The surface this nanobody covers on its target, a PepSY domain-containing protein from Nonomuraea, is a largely hydrophobic stretch of beta strands, bordered by loops and a helix. Nothing here is measured in a lab: the structures and every outcome come from computer prediction.

Target sequence: MDAVKGSKVLSVQSNNGGRLWEVQLAGPDGTERLLEVDDLGRVSGVRVKDTGQGEKARVLGISKDARLSFDDAAAKVSSVVPEGRITHMSLDRYGDDALVWDADVLTSEGVWRGVKVDARSGAVTKNG

Starting nanobody: QLQLVESGGGLVQPGGSLRLSCEASGFTLEGSISYWYRQAPGKQRELVAFIIGENVTKYADSVKGRFTISRDNAKNTVYLQMNSLRPEDTAIYYCVTLIVDGDSATSYWGKGTPVTVSS

Computed backbone of the complex, before any changes:
Amino acid sequence: MDAVKGSKVLSVQSNNGGRLWEVQLAGPDGTERLLEVDDLGRVSGVRVKDTGQGEKARVLGISKDARLSFDDAAAKVSSVVPEGRITHMSLDRYGDDALVWDADVLTSEGVWRGVKVDARSGAVTKNG
Amino acid sequence: QLQLVESGGGLVQPGGSLRLSCEASGFTLEGSISYWYRQAPGKQRELVAFIIGENVTKYADSVKGRFTISRDNAKNTVYLQMNSLRPEDTAIYYCVTLIVDGDSATSYWGKGTPVTVSS
């Protein structure tokens, strides 16, 4: 029996003032799933996105090409914005070749900052 | 064979600290939601904390400021740092991981590790 294959996190979004989280997952075949997680840690819904083969291939490609996972990227974001809370982070391509974790971070002082982490190299660019 | 193995429990005096560990095997924690639950004798299980990834955390009000959940995906391990322990923290602590497969989510539970806080 092969080991159970898990999904990869593509995005996380904080909603309702931090009382609800939406988590986007990519399965090993490029199928995307959306989870809603409430304040009690309960998953209130799992929805499979009904996408065509082209979108599944695109999602599978970005998942395979990313050298840094969501957690790798989140660690880099935390290193450059200590005490910040990630309110949104997502993986996607920008322009011709860039594969980027794009994060929105809210500091304890209420200041918004954007942080980009190159998903292959780990290079960090911050805005603000 | 999916397994969660907790360790680090024991007897501690009030005001003391313990660090619980939960090592996962047979699957990777990346892409999962991890939880710590506890159950005191004669009481219902209650959520202590959960973590999505390594940075999105939520705590029960009774433990905020004293407990910290963390996760190290490289070691495939979830932690609970428990500080300023009180007798009411006495319980069996369970590591739980939710794994999404298909359009459903399945919870996997460890056997639990007992924590006793008494003078």

Residues are numbered sequentially along each chain, not by an antibody scheme. Mutations are always in the binder, whose three variable loops are CDR1, CDR2 and CDR3. Each trial is built on and compared with the baseline, the best design so far.

What does Gly26Thr/Tyr35Asp do to CDR1? Gly26 shares a backbone hydrogen bond with target Val4, while Tyr35 rests on target Gly41 and hydrogen-bonds to its backbone. The pair ranks worse and is dropped. No reliable pose emerges, so the cause is uncertain: threonine may strain the backbone, or aspartate may be too short to replace the ring.

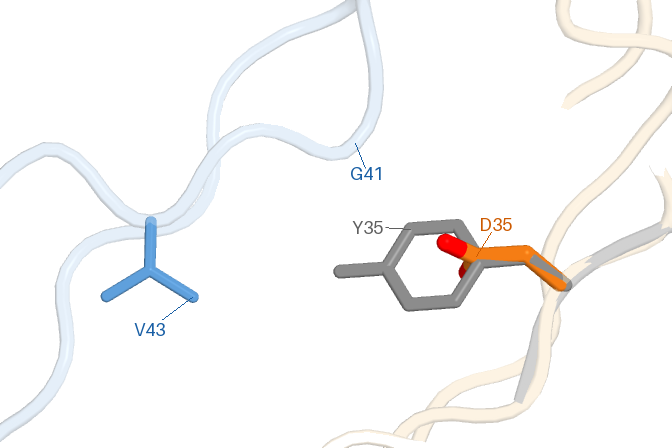
Tyr35Asp, overlaid on the earlier pose near target Gly41 and Val43, with the old side chain gray, the new one orange and target residues blue. Only one of the repeated predictions is pictured each time, with dashes for its possible hydrogen bonds; the text goes by what most predictions agree on, which may be fewer bonds.

How does an acid fare in CDR3, with Ser104Glu? The serine only grazes target Val46. The variant scores about level with the baseline and is not kept. Glutamate finds no lasting partner, which may explain the indifference, although binder Gly26 loses its bond to target Val4.

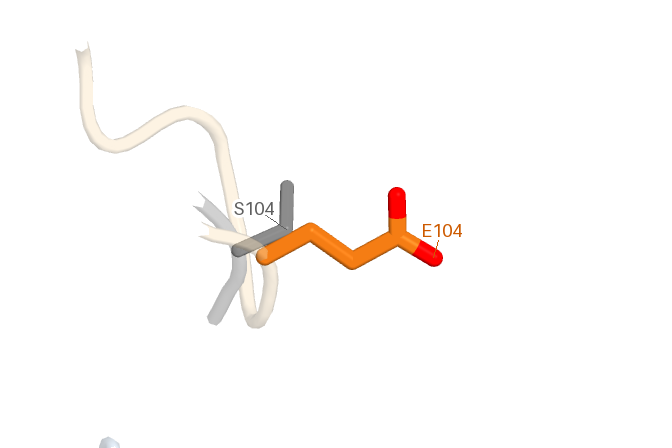
Ser104Glu, with no target residue close enough to be drawn.

What about a positive charge in the same loop, Ser107Lys? Ser107 has no consistent contact with the target. This design ranks better and becomes the baseline. Lysine hydrogen-bonds to the backbone of target Gly41, probably spanning a gap that serine cannot, while binder Ile52 slips off target Val23 and Val37.

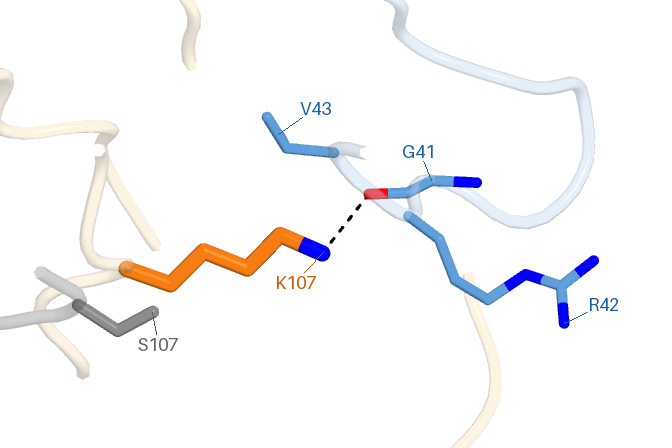
Ser107Lys beside target Gly41, Arg42 and Val43.

What follows when Ile52Trp enlarges a CDR2 side chain? Ile52 lies against target Trp21. The variant scores far below the baseline, so isoleucine stays. The binder can no longer be placed with confidence; plausibly, this hydrophobic patch lacks room for a rigid double ring.

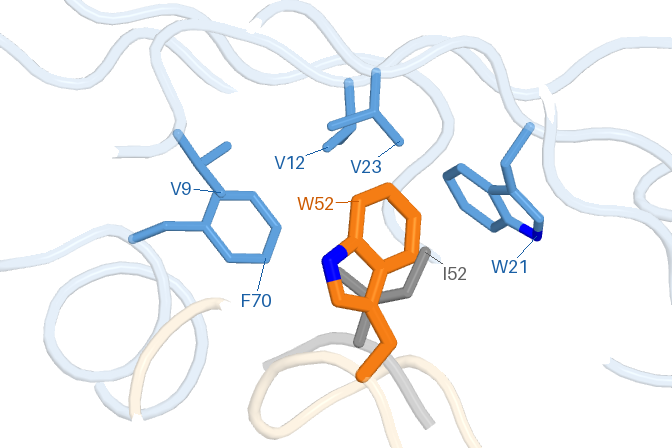
Ile52Trp among target Val9, Val12, Trp21, Val23 and Phe70.

And tryptophan in CDR3, as Ser104Trp? Ser104 still just brushes target Val46. The design ranks far better and takes over as the baseline. Tryptophan also only brushes that valine, so its own contacts do not explain the gain. Elsewhere, binder Ile52, Glu54 and Val56 settle against target Val23, Ala74 and Phe70 respectively, suggesting an indirect effect on how CDR2 sits.

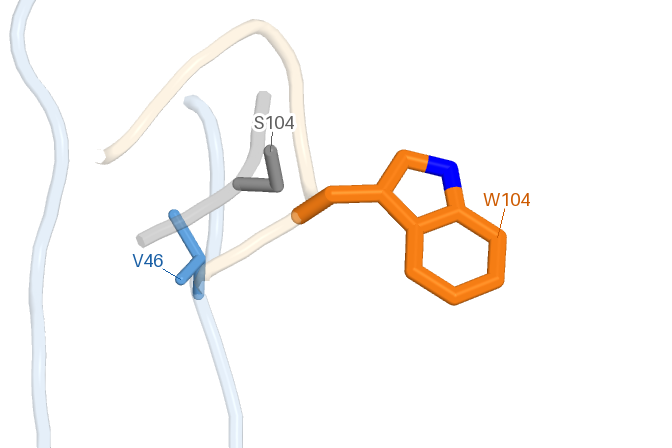
Ser104Trp next to target Val46.

How do two small polar residues perform in Glu30Thr/Tyr35Ser? In CDR1, Glu30 hydrogen-bonds to target Ser69 and sits near the like charge of target Asp71; Tyr35 holds target Gly41. The result falls far below the baseline and is discarded. With no dependable pose to inspect, one can only infer that losing these contacts outweighs any relief from repulsion.

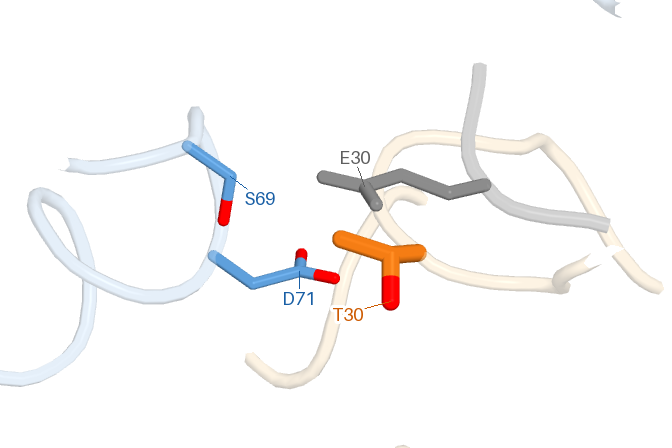
Glu30Thr with target Ser69 and Asp71.

Does Glu54His change how CDR2 meets the helix? Glu54 leans on target Asp71, Ala74 and Ala75, and its backbone hydrogen-bonds to that aspartate. The two designs rank about the same, and glutamate remains. Histidine makes the same contacts, probably because a main-chain bond depends little on the side chain.

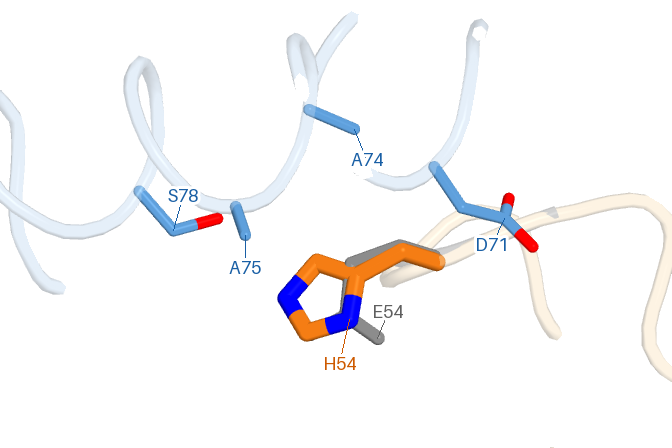
Glu54His against target Asp71, Ala74, Ala75 and Ser78.

What comes of Gly53Ala/Lys58Thr, both in CDR2? Gly53 skims target Phe70 and Asp71, and Lys58 lies along target Trp21 and Asp39. The pair scores above the baseline and is carried forward. Alanine's methyl group meets target Phe70, while threonine hydrogen-bonds to target Trp21 and stays against target Asp39. Binder Tyr37 and Lys107 pick up bonds to the target backbone at Leu40 and Gly41, though binder Phe50 loses some packing. A closer fit seems likely, but neither mutation can be credited alone.

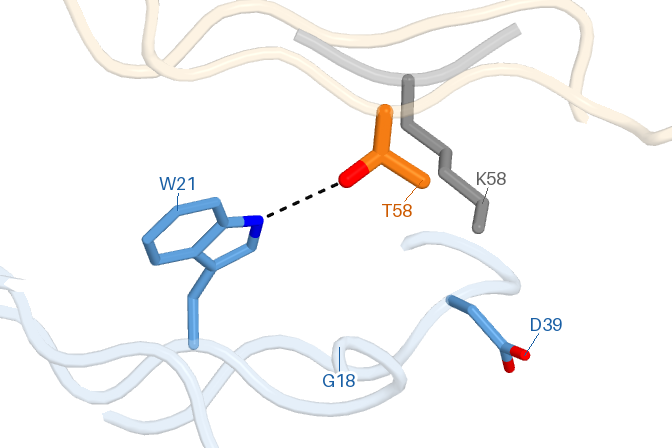
Lys58Thr near target Gly18, Trp21 and Asp39.

What if Tyr35Pro/Phe50Val trades two aromatic residues for compact ones? Tyr35 bonds to target Gly41, and Phe50 in CDR2 covers target Trp21, Val37 and Gly41. This trial ranks far worse, leaving the baseline in place. Proline makes no lasting contact, valine hardly reaches the surface, and the hydrogen bonds from binder Tyr37, Thr58 and Lys107 disappear. One or both rings may support that surrounding network.

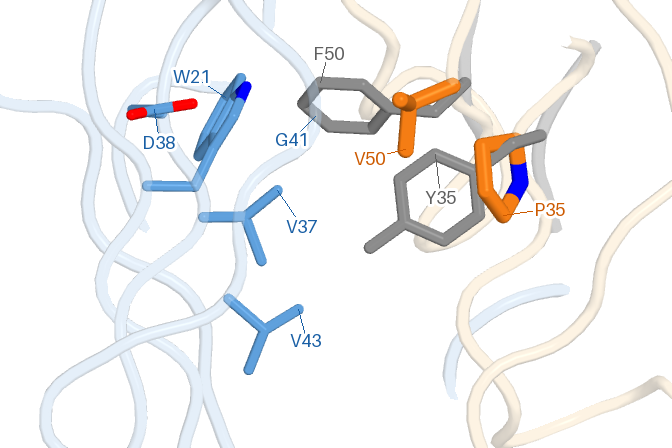
Tyr35Pro/Phe50Val facing target Trp21, Val37, Asp38, Gly41 and Val43.

What if the same positions grow, with Tyr35Trp/Phe50Trp? Both original rings touch target Gly41, and Phe50 also meets target Trp21 and Val37. The variant lands far below the baseline and is set aside. Trp35 keeps the hydrogen bond and adds target Val43, but Trp50 leaves target Gly41, and binder Ile52 shifts from target Trp21 and Val23 to Val12. The extra bulk may push neighbours out of place.

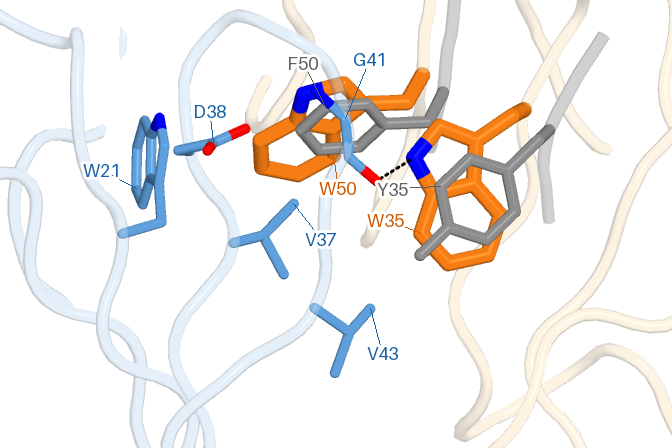
Tyr35Trp/Phe50Trp facing target Trp21, Val37, Asp38, Gly41 and Val43.

How does a ring compare with an amine in Lys107Phe? The lysine donates a hydrogen bond to the backbone of target Gly41. Phenylalanine ranks worse, so lysine is retained. The ring only grazes target Val43, and binder Tyr37 loses its bond to target Leu40. Taken with the earlier serine, this suggests the position needs both reach and a donor.

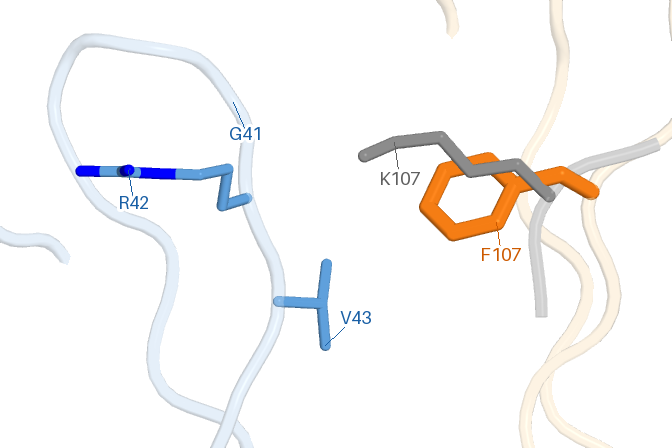
Lys107Phe beside target Gly41, Arg42 and Val43.

What is the effect of Ala105Val in CDR3? Alanine lightly touches target Val43 and Val46. The mutation scores below the baseline and is not adopted. Valine does press against target Val46, but binder Ile33 loses target Val37. The contacts leave the cause unclear, though a branched side chain could alter the loop's shape.

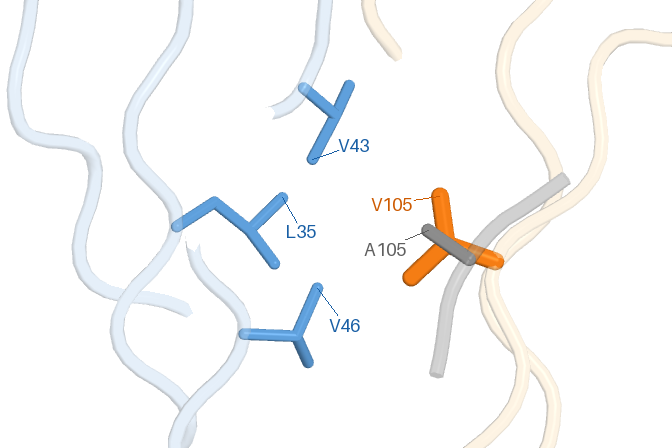
Ala105Val near target Leu35, Val43 and Val46.

Where does Tyr35Trp/Leu98Thr stand? Tyr35 sits on target Gly41, and Leu98 in CDR3 rests on target Val43. It ranks worse, and the baseline holds. Trp35 again bonds to target Gly41 and reaches target Val43, but threonine loses contact, and binder Phe50 comes off target Trp21. Losing leucine's hydrophobic reach, crowding by tryptophan, or both could be responsible.

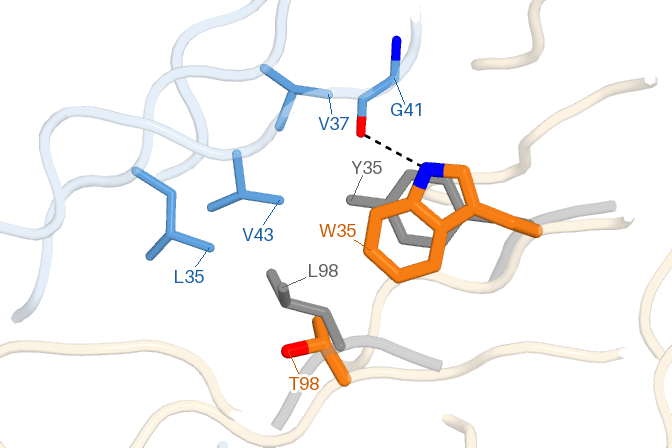
Tyr35Trp/Leu98Thr with target Leu35, Val37, Gly41 and Val43.

Does the added methyl group of Ser32Thr matter? This CDR1 serine has no regular partner on the target. The ranking is essentially unchanged, and serine stays. Threonine just skims target Ser7 and Lys8, probably too lightly to contribute.

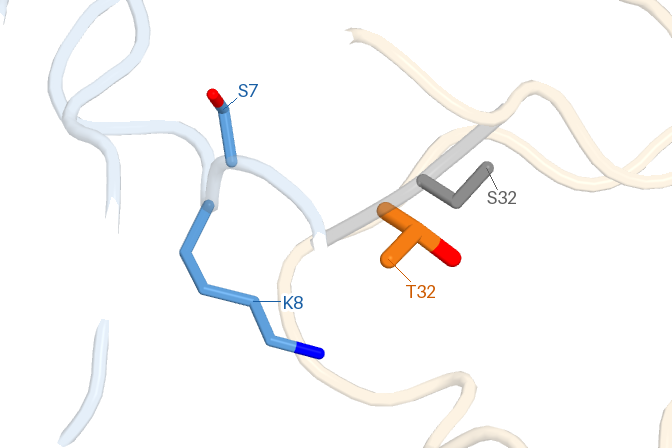
Ser32Thr near target Ser7 and Lys8.

How do flexible, neutral side chains fare in Tyr35Met/Lys107Gln? Both original residues hydrogen-bond to the backbone of target Gly41. The pair scores far below the baseline and is dropped. Each replacement makes only glancing contact with that glycine, and both bonds are gone. Their loss is a likely cause: methionine has no side-chain donor, and glutamine is shorter than lysine.

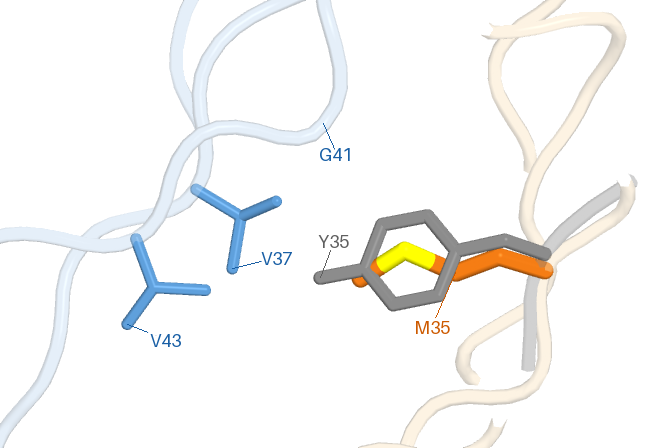
Tyr35Met with target Val37, Gly41 and Val43.

The best design overall carries Gly53Ala/Lys58Thr/Ser104Trp/Ser107Lys. It ranks far better than the start, and its interface is predicted with confidence.

Final nanobody: QLQLVESGGGLVQPGGSLRLSCEASGFTLEGSISYWYRQAPGKQRELVAFIIAENVTTYADSVKGRFTISRDNAKNTVYLQMNSLRPEDTAIYYCVTLIVDGDWATKYWGKGTPVTVSS

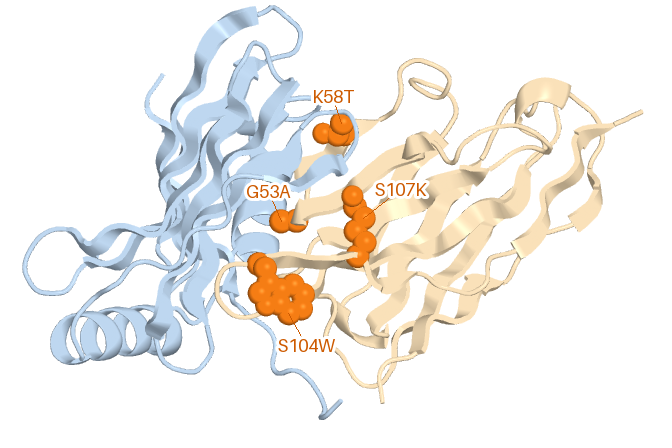
The whole final complex, with the target pale blue, the binder pale orange and the side chains that differ from the start as orange spheres.

Against this target, the predictions favor hydrogen-bond donors that reach its backbone at Leu40 and Gly41, supplied by binder Tyr37, Tyr35 and Lys107. Beside them, hydrophobic binder residues cover the strands: Phe50 and Ile52 around target Trp21, and Leu98 on target Val43. In CDR2, small Ala53 and polar Thr58 are favored as a pair. Tryptophan at binder position 104 brings a large predicted gain despite scant direct contact. Binder position 54, which bonds through its backbone, accepts glutamate or histidine, and position 32 accepts serine or threonine.

The predictions disfavor tryptophan at binder position 52, valine at 105 and phenylalanine at 107. Every variant replacing Tyr35 or Phe50 also ranks lower, whether with smaller or larger residues, although neither position is ever changed alone. The favored binder keeps those two rings, preserves its donors to the target backbone and avoids large additions of bulk over the hydrophobic strands.